# A nanobody against a VWA7 N-terminal domain-containing protein

The nanobody covered a mostly helical surface of its target, a VWA7 N-terminal domain-containing protein from the Terrabacteria group. Nonpolar and aromatic side chains lay along the helices, with acidic residues in the neighbouring loops. All structures and outcomes here were computed predictions, and none was tested by experiment.

Target sequence, possibly one domain of the protein: MHAQYHTALIRKALEADFTETALGEVIAANLGQDALRYQLGNKPHFHCDNNKIAESLAYVEEEHAVIAAVAATIAAEADGAQMRAALGHLFHTVQDFYAHSNYVDLWLESQRGRPRPPAEEIDGLVPGLLGHPGLRTGTFVMWRDLIYYVPLLGKLARRIYVSPESHEAMNLDGPERGWKFWYAYAAAYQRTCAEYQRAVATVRTAGGEAALQAFWGQA

Starting nanobody: QVQLVESGGGLVQAGGSLRLSCAASGRTTSIFGMGWFRQAPGKERESVAAIRFVADRTHYADSVKGRFTISRDNSKNTVYLQMNSLKPEDTAVYYCAASRSLFSYDEPRYQYWGQGTQVTVSS

Co-folded model of the target and the binder:
């Protein structure tokens, strides 16, 4: 998902509670996971790529555990920044899940026999779809996917070879990919809200209102 | 997709109390806030109270602050409005509403609405 949409999802979910400085730290941590070195370093679970759904869920759980551990021992504003960085990291992974998987296709298939519902009607949190045996994410193979970014070779590769499960084939990173992007965006918002609600509950349970104020940058 | 059912309305004397309930059913995992609105005859519908499921943050209209309390029961997907020290001007149809967004107490942010329950406060 392109940086402007990650940013928009985060602002929409968090701006009522976080100071502008603290919100900026969540966004900066979130966008830092797009660094090319993470993709080339074979870290597809940061972006829910290469059918690494279980590893991506484990990574999300690890970041929630960081939030809990820091909240339990909160001592300074720097500890608030650590919780915000972990939040930004896990948001990137769950937002990219909807952009890089076939979840939207599975949901639209479940709506067969009626007119195509508008994007805002998508439910991004359906347990049967999140656990669906056909759920897939795009496969990033360095030489196959990177050739799409070489101007001439990328055009040729798209004509000759596009894997149905490749990152390029499943990519809903922006509205230029077509109308399904807005379904992925709406689903990603719902998931962002659910993970945020969980994170707030975690911070309050581990470190009370003082930790929650530090989390929001209001301490 | 989400159904809201209000209960607990009725007739009460001025100074009395009522407790409204709103039970949410269906796909409630996508609901991040709920609120109460009211509409008196000949008036626009107005926000009364709201609760954000993040940290259970509450908001009240100035006209009800200190008299009304909004709360929720997570285990039952139910929201309550405790109305104390009721006045004749509290007479209205009270609507429960639910939002798929973490923010705003404004009516356009609510996607799901109940059918309403009548509250009448006699003088």
């Amino acid at each position: 998902m392109h940086a402007q949409y990650h940013t928009a999802l985060i602002r929409k979910a968090l701006e009522a509670d976080f100071t502008e400085t603290a919100l900026g730290e969540v966004i900066a941590a979130n966008l830092g996971q797009d660094a090319l070195r993470y993709q080339l370093g074979n870290k597809p679970h940061f972006h829910c790529d290469n059918n690494k759904i279980a590893e991506s869920l484990a990574y999300v759980e690890e970041e929630h555990a960081v939030i809990a551990a820091v909240a339990a021992t909160i001592a300074a504003e720097a500890d608030g920044a650590q919780m915000r960085a972990a939040l930004g990291h896990l948001f990137h992974t769950v937002q990219d899940f909807y952009a890089h998987s076939n979840y939207v296709d599975l949901w639209l298939e479940s709506q067969r026999g009626r007119p195509r519902p508008p994007a805002e009607e998508i439910d991004g949190l359906v347990p049967g779809l999140l656990g669906h045996p056909g759920l897939r994410t795009g496969t990033f193979v360095m030489w196959r996917d990177l050739i799409y970014y070489v101007p001439l070779l990328g055009k040729l590769a798209r004509r000759i070879y596009v894997s149905p499960e490749s990152h390029e084939a499943m990519n809903l990173d922006g509205p230029e990919r077509g109308w399904k992007f807005w379904y992925a965006y709406a689903a990603a918002y719902q998931r962002t809200c659910a993970e945020y609600q969980r994170a707030v509950a975690t911070v309050r349970t581990a470190g009370g209102e003082a930790a929650l104020q530090a989390f929001w940058g209001q301490a | 997709q989400v159904q809201l059912v209000e209960s607990g309305g009725g007739l009460v004397q001025a100074g009395g109390s009522l407790r409204l309930s709103c039970a949410a059913s269906g796909r409630t995992t996508s609901i991040f806030g709920m609120g109460w609105f009211r509409q008196a005859p000949g008036k626009e519908r107005e926000s009364v109270a709201a609760i954000r499921f993040v940290a259970d943050r509450t908001h009240y209209a100035d006209s009800v602050k200190g008299r009304f309390t909004i709360s929720r029961d997570n285990s039952k997907n139910t929201v309550y409005l405790q109305m104390n020290s009721l006045k004749p001007e509290d007479t209205a149809v009270y609507y429960c509403a639910a939002s798929r967004s973490l923010f705003s107490y404004d009516e356009p942010r609510y996607q799901y609405w109940g059918q309403g329950t009548q509250v009448t406060v006699s003088s």

Residues were numbered sequentially along each chain, without an antibody numbering scheme. All three of the nanobody's binding loops, CDR1 to CDR3, touched the target. In each step, a script made one mutation in the current lead, meaning the best design up to that point.

## CDR1 and CDR3 on the helical face

Step 1 made F32V in CDR1, where the phenylalanine had rested against the target's Q190, C193 and A194. Predicted binding was greatly reduced, and the mutation was dropped. The variant could not be placed reliably on the target. Valine was probably too short to cover the helix surface that the ring had occupied.

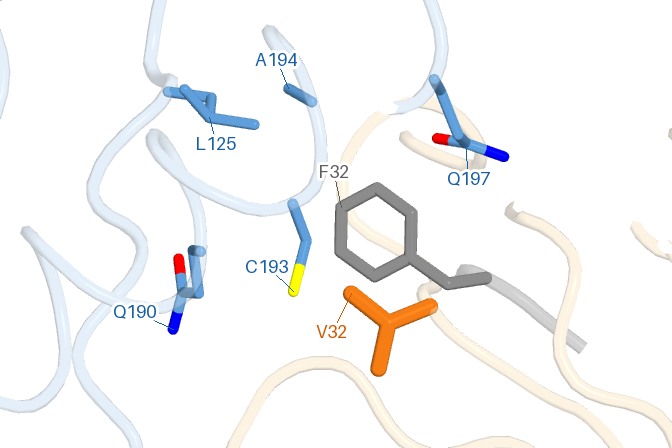
F32V near Q190, C193 and A194, with the old side chain in gray, the new one in orange and target residues in blue. Here and below, any dashes link polar atoms that lie close in one sampled model; a bond that most other predictions lack is treated as absent in the text.

Step 2, F103S, replaced a CDR3 phenylalanine that lay against the target's A16. The variant was predicted to bind better and became the current lead. The serine only grazed target residues K12, E15 and Y189. Elsewhere, the backbone of nanobody F53 gained a hydrogen bond to target Q197, while nanobody L102 lost contact with target A13. A bulky ring may have fitted poorly beside this charged stretch of the target.

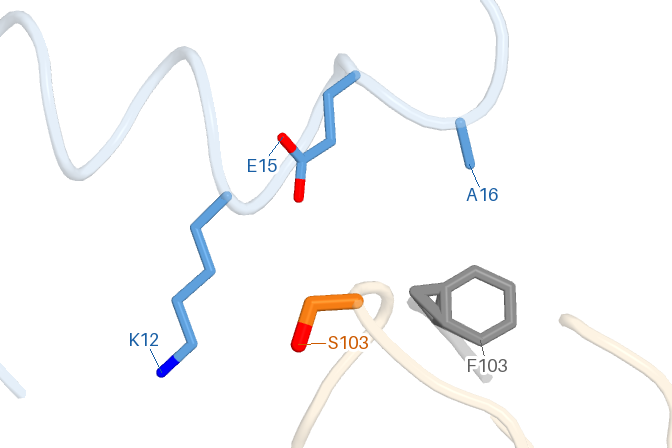
F103S beside the target's K12, E15 and A16.

Step 3 returned to the CDR1 ring on target Q190, C193 and A194 with F32Q. This design was expected to be a much weaker binder and was set aside. Of the three partners, glutamine kept only C193. Nearby contacts shifted too: nanobody R27 lost its salt bridge to target D123, which instead formed a hydrogen bond with nanobody T29. A flexible polar side chain was apparently no substitute for a flat nonpolar one.

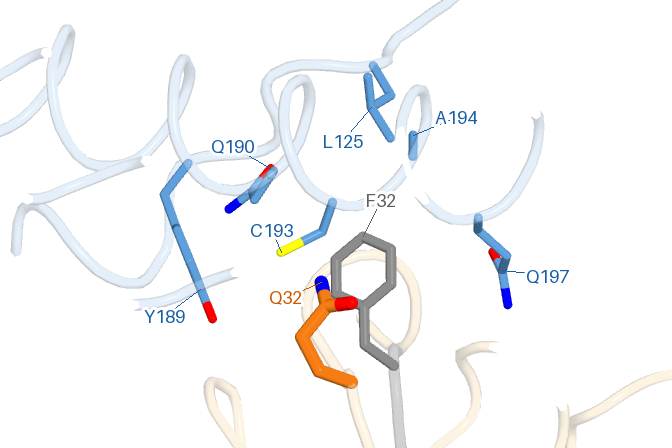
F32Q with the target's Y189, Q190, C193 and A194.

## CDR2 and the neighbouring CDR1 ring

In step 4, A55W changed a CDR2 alanine that sat against the target's W216. The mutation was predicted to be very harmful and was not kept. No dependable model of the complex emerged, so the new contacts were unknown. The likeliest explanation was that a space suited to a methyl group could not take tryptophan's double ring.

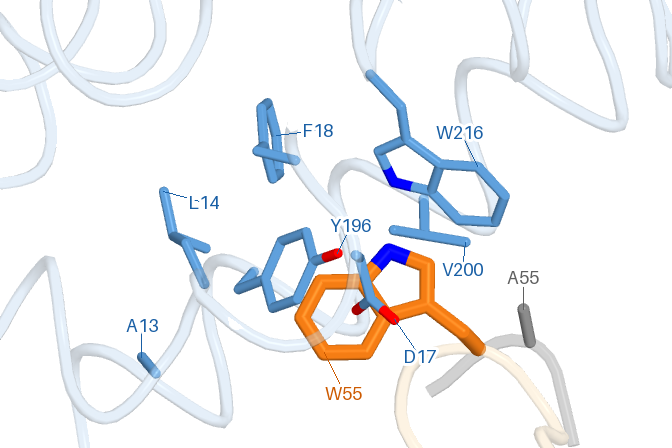
The A55W variant laid onto the earlier design's pose, among target residues including D17, F18, Y196 and W216.

Step 5 tested F53I, at the CDR2 residue whose backbone formed a hydrogen bond with target Q197. Predicted binding was reduced, so phenylalanine stayed. Isoleucine made only glancing contact with Q197, although nanobody L102 regained target A13. Side chains can influence backbone bonds, and isoleucine's branch close to the main chain may have shifted the loop.

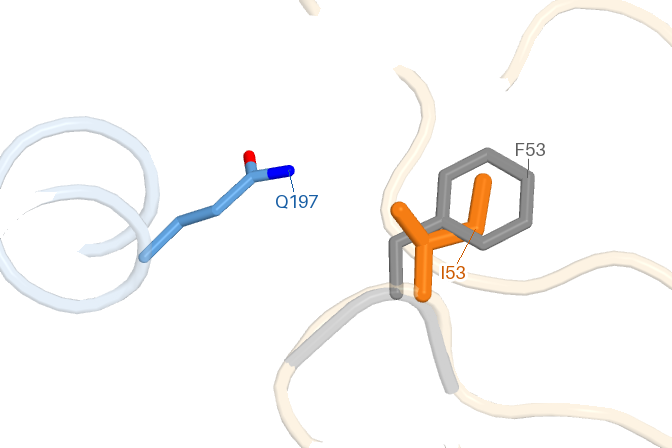
F53I next to the target's Q197.

Step 6, R52I, replaced a CDR2 arginine that formed a salt bridge with target D17. The variant was predicted to bind worse and was discarded. Isoleucine found no lasting partner, and the nanobody also lost the contacts from its S30 to target Q190 and from its F53 to target Q197. Losing the charge pair was the probable cause, since a hydrocarbon side chain offers an aspartate nothing comparable.

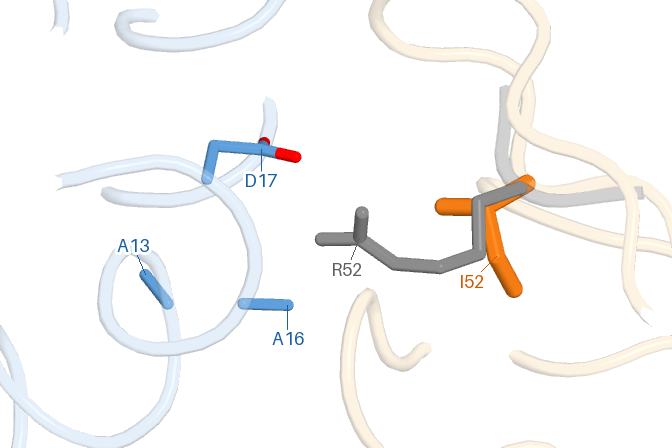
R52I with the target's A13, A16 and D17.

Step 7 made F32Y, adding a hydroxyl to the ring that covered target Q190, C193 and A194. A far weaker binder was expected, and the current lead stood. The variant's position on the target was uncertain. The hydroxyl may have lacked room or a hydrogen-bonding partner. Together with valine and glutamine, this suggested a site sensitive to both size and polarity.

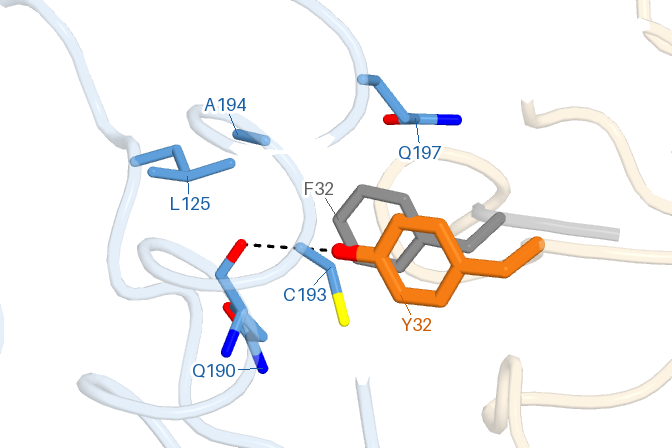
F32Y among the target's L125, Q190, C193, A194 and Q197.

Step 8 put an aromatic ring in place of the arginine paired with target D17, through R52F. Predicted binding was sharply reduced, and arginine was retained. Like isoleucine, phenylalanine made no stable contact with the target, and the same contacts of nanobody S30 and F53 disappeared. The rigid ring may have added a poor fit to the cost of the missing charge.

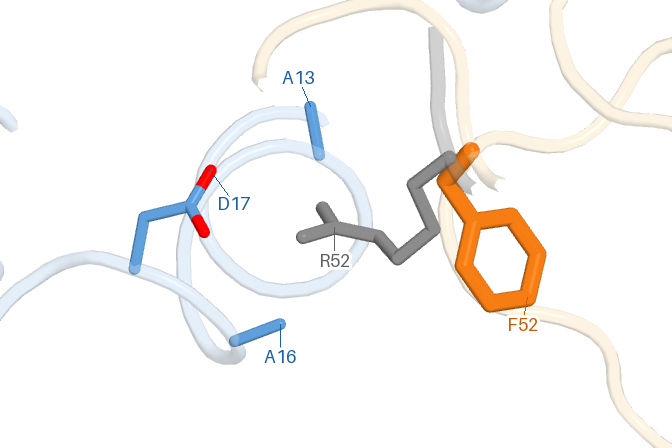
R52F near the target's A13, A16 and D17.

Step 9, R57K, altered the other CDR2 arginine, which formed a salt bridge with target D17 and leaned on target W216. Predicted binding was essentially unchanged, and the current lead kept its arginine. Lysine preserved both interactions, though the backbone bond from nanobody F53 to target Q197 was lost. A long, positively charged side chain of either kind seemed sufficient here.

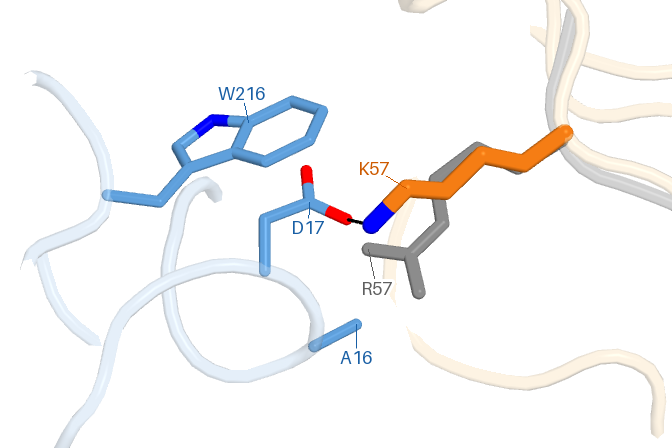
R57K with the target's A16, D17 and W216.

## The target's loop aspartates

Step 10 introduced S30I in CDR1, where the serine touched target Q190. The mutation was predicted to be helpful and joined F103S in the current lead. Isoleucine lay against both Q190 and D123 of the target, and nanobody R100 now rested on target E120. The larger nonpolar side chain probably filled space between the target's helix and loop, where even polar residues offer carbon atoms for packing.

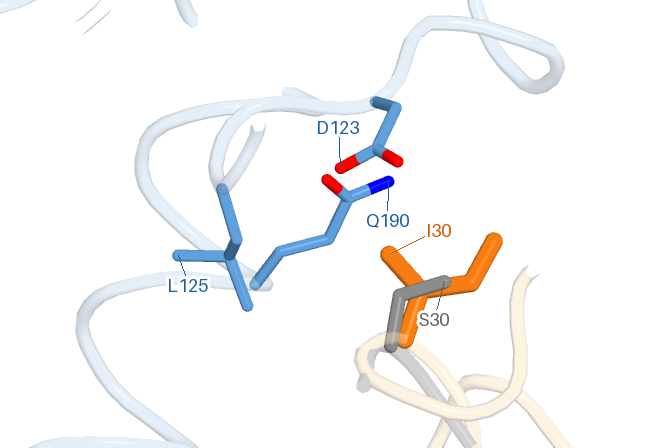
S30I beside the target's D123, L125 and Q190.

Step 11 tried R52W, again at the arginine that bridged to target D17. This variant was predicted to bind much worse and was not carried forward. Tryptophan did form a hydrogen bond with D17, but nanobody F32 and F53 lost contacts with target Q197, and nanobody S101 lost its hydrogen bond to target Y189. All three replacements of R52 pointed to a need for the positive charge, with bulky rings apparently the hardest to accommodate.

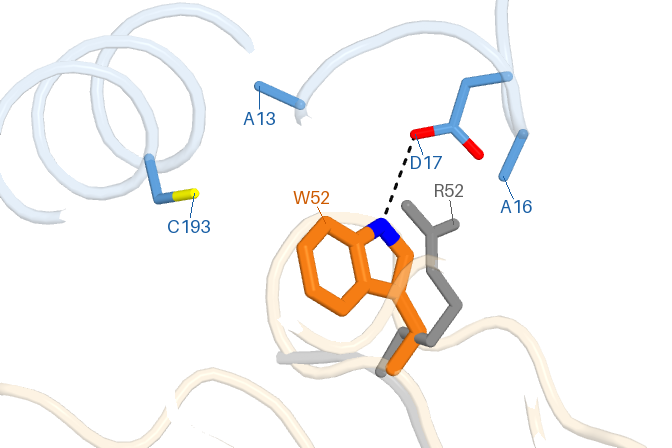
R52W with the target's A13, A16, D17 and C193.

## Along CDR3

Step 12, S104V, changed a serine with no persistent target contact. The mutation was predicted to be harmless but offered no clear gain, so it was left out. Valine likewise stayed clear of the target, while nanobody L102 regained its contact with target A13. Position 104 probably lay too far from the surface for this swap to matter.

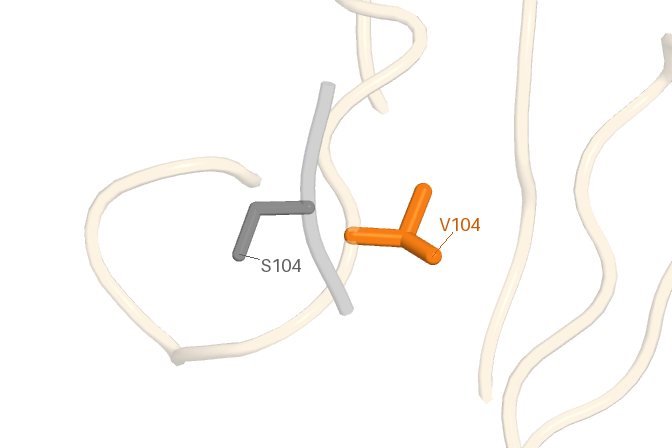
S104V, with no target residue close enough to be drawn.

Step 13 made S103A at the serine from step 2, which in the current lead lay against target K12. Predicted binding stayed about the same, and serine remained. Alanine lightly brushed target K12, E15, A16 and Y189. The hydroxyl therefore seemed dispensable, and the earlier benefit of F103S more likely came from removing the ring.

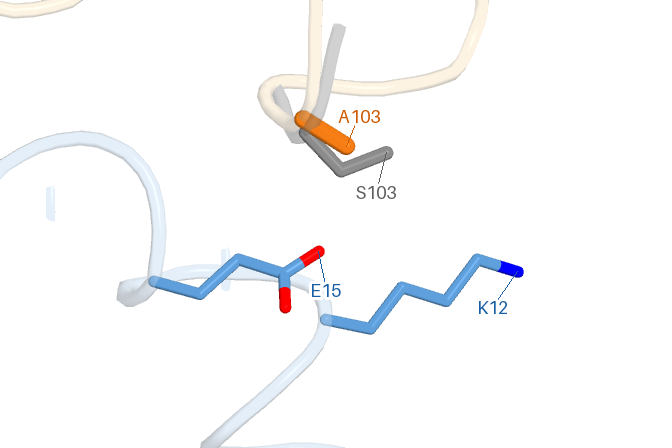
S103A beside the target's K12 and E15.

Step 14, Y105R, replaced a tyrosine that had no consistent partner on the target. Predicted binding was greatly improved, and this variant became the current lead. The arginine itself only just reached target E15, but nanobody D106 gained a salt bridge to target K12 and nanobody L102 settled against target A13. Arginine's slight direct contact did not explain so large a change. It may have repositioned the loop or supplied a favourable charge near E15.

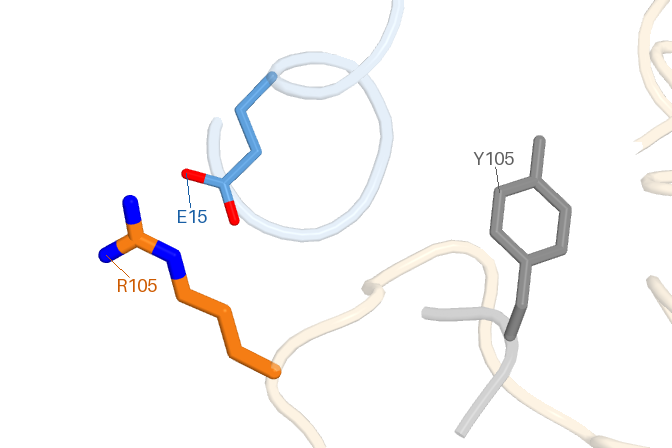
Y105R near the target's E15, with the old binder laid onto the new pose.

Step 15 made R100K, at the arginine resting on target E120. The result was expected to be a much weaker binder, and the mutation was rejected. Lysine formed a hydrogen bond with the backbone of E120, while the salt bridge from nanobody D106 to target K12 vanished. Because the charge was conserved, arginine's length or flat end group may have helped hold CDR3 in place.

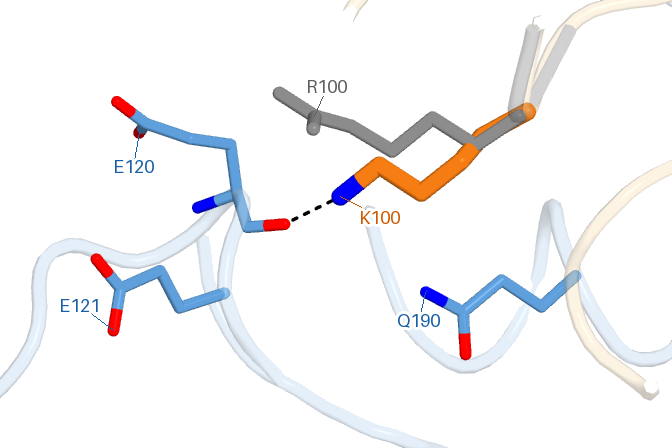
R100K with the target's E120, E121 and Q190.

## The whole interface

The best design was S30I+F103S+Y105R. It was predicted to bind far better than the starting nanobody, and its interface was modelled with confidence.

Final sequence: QVQLVESGGGLVQAGGSLRLSCAASGRTTIIFGMGWFRQAPGKERESVAAIRFVADRTHYADSVKGRFTISRDNSKNTVYLQMNSLKPEDTAVYYCAASRSLSSRDEPRYQYWGQGTQVTVSS

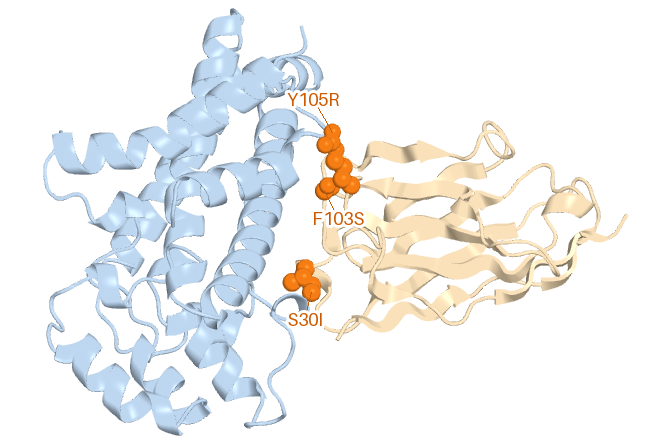
The final complex, with the target in pale blue, the nanobody in pale orange and the side chains that differed from the start as orange spheres.

The predictions favoured a nonpolar core flanked by charge pairs. Nanobody position 32 called for phenylalanine over target Q190, C193 and A194, and isoleucine at 30 extended the packing to target D123. Alanine at 55 suited the space beside target W216, and phenylalanine was preferred to isoleucine at 53. Nanobody V54 and L102 also lay against the helices, and S101 bonded to target Y189, but these three were never varied.

Among the charged contacts, target D17 was best served by arginine at nanobody position 52, with either arginine or lysine at 57. In CDR3, the predictions favoured arginine at 100, a small residue such as serine or alanine at 103, and arginine at 105, which came with a salt bridge from nanobody D106 to target K12. They argued against smaller or more polar residues at 32, uncharged replacements at 52, large rings at 55 and 103, and lysine at 100.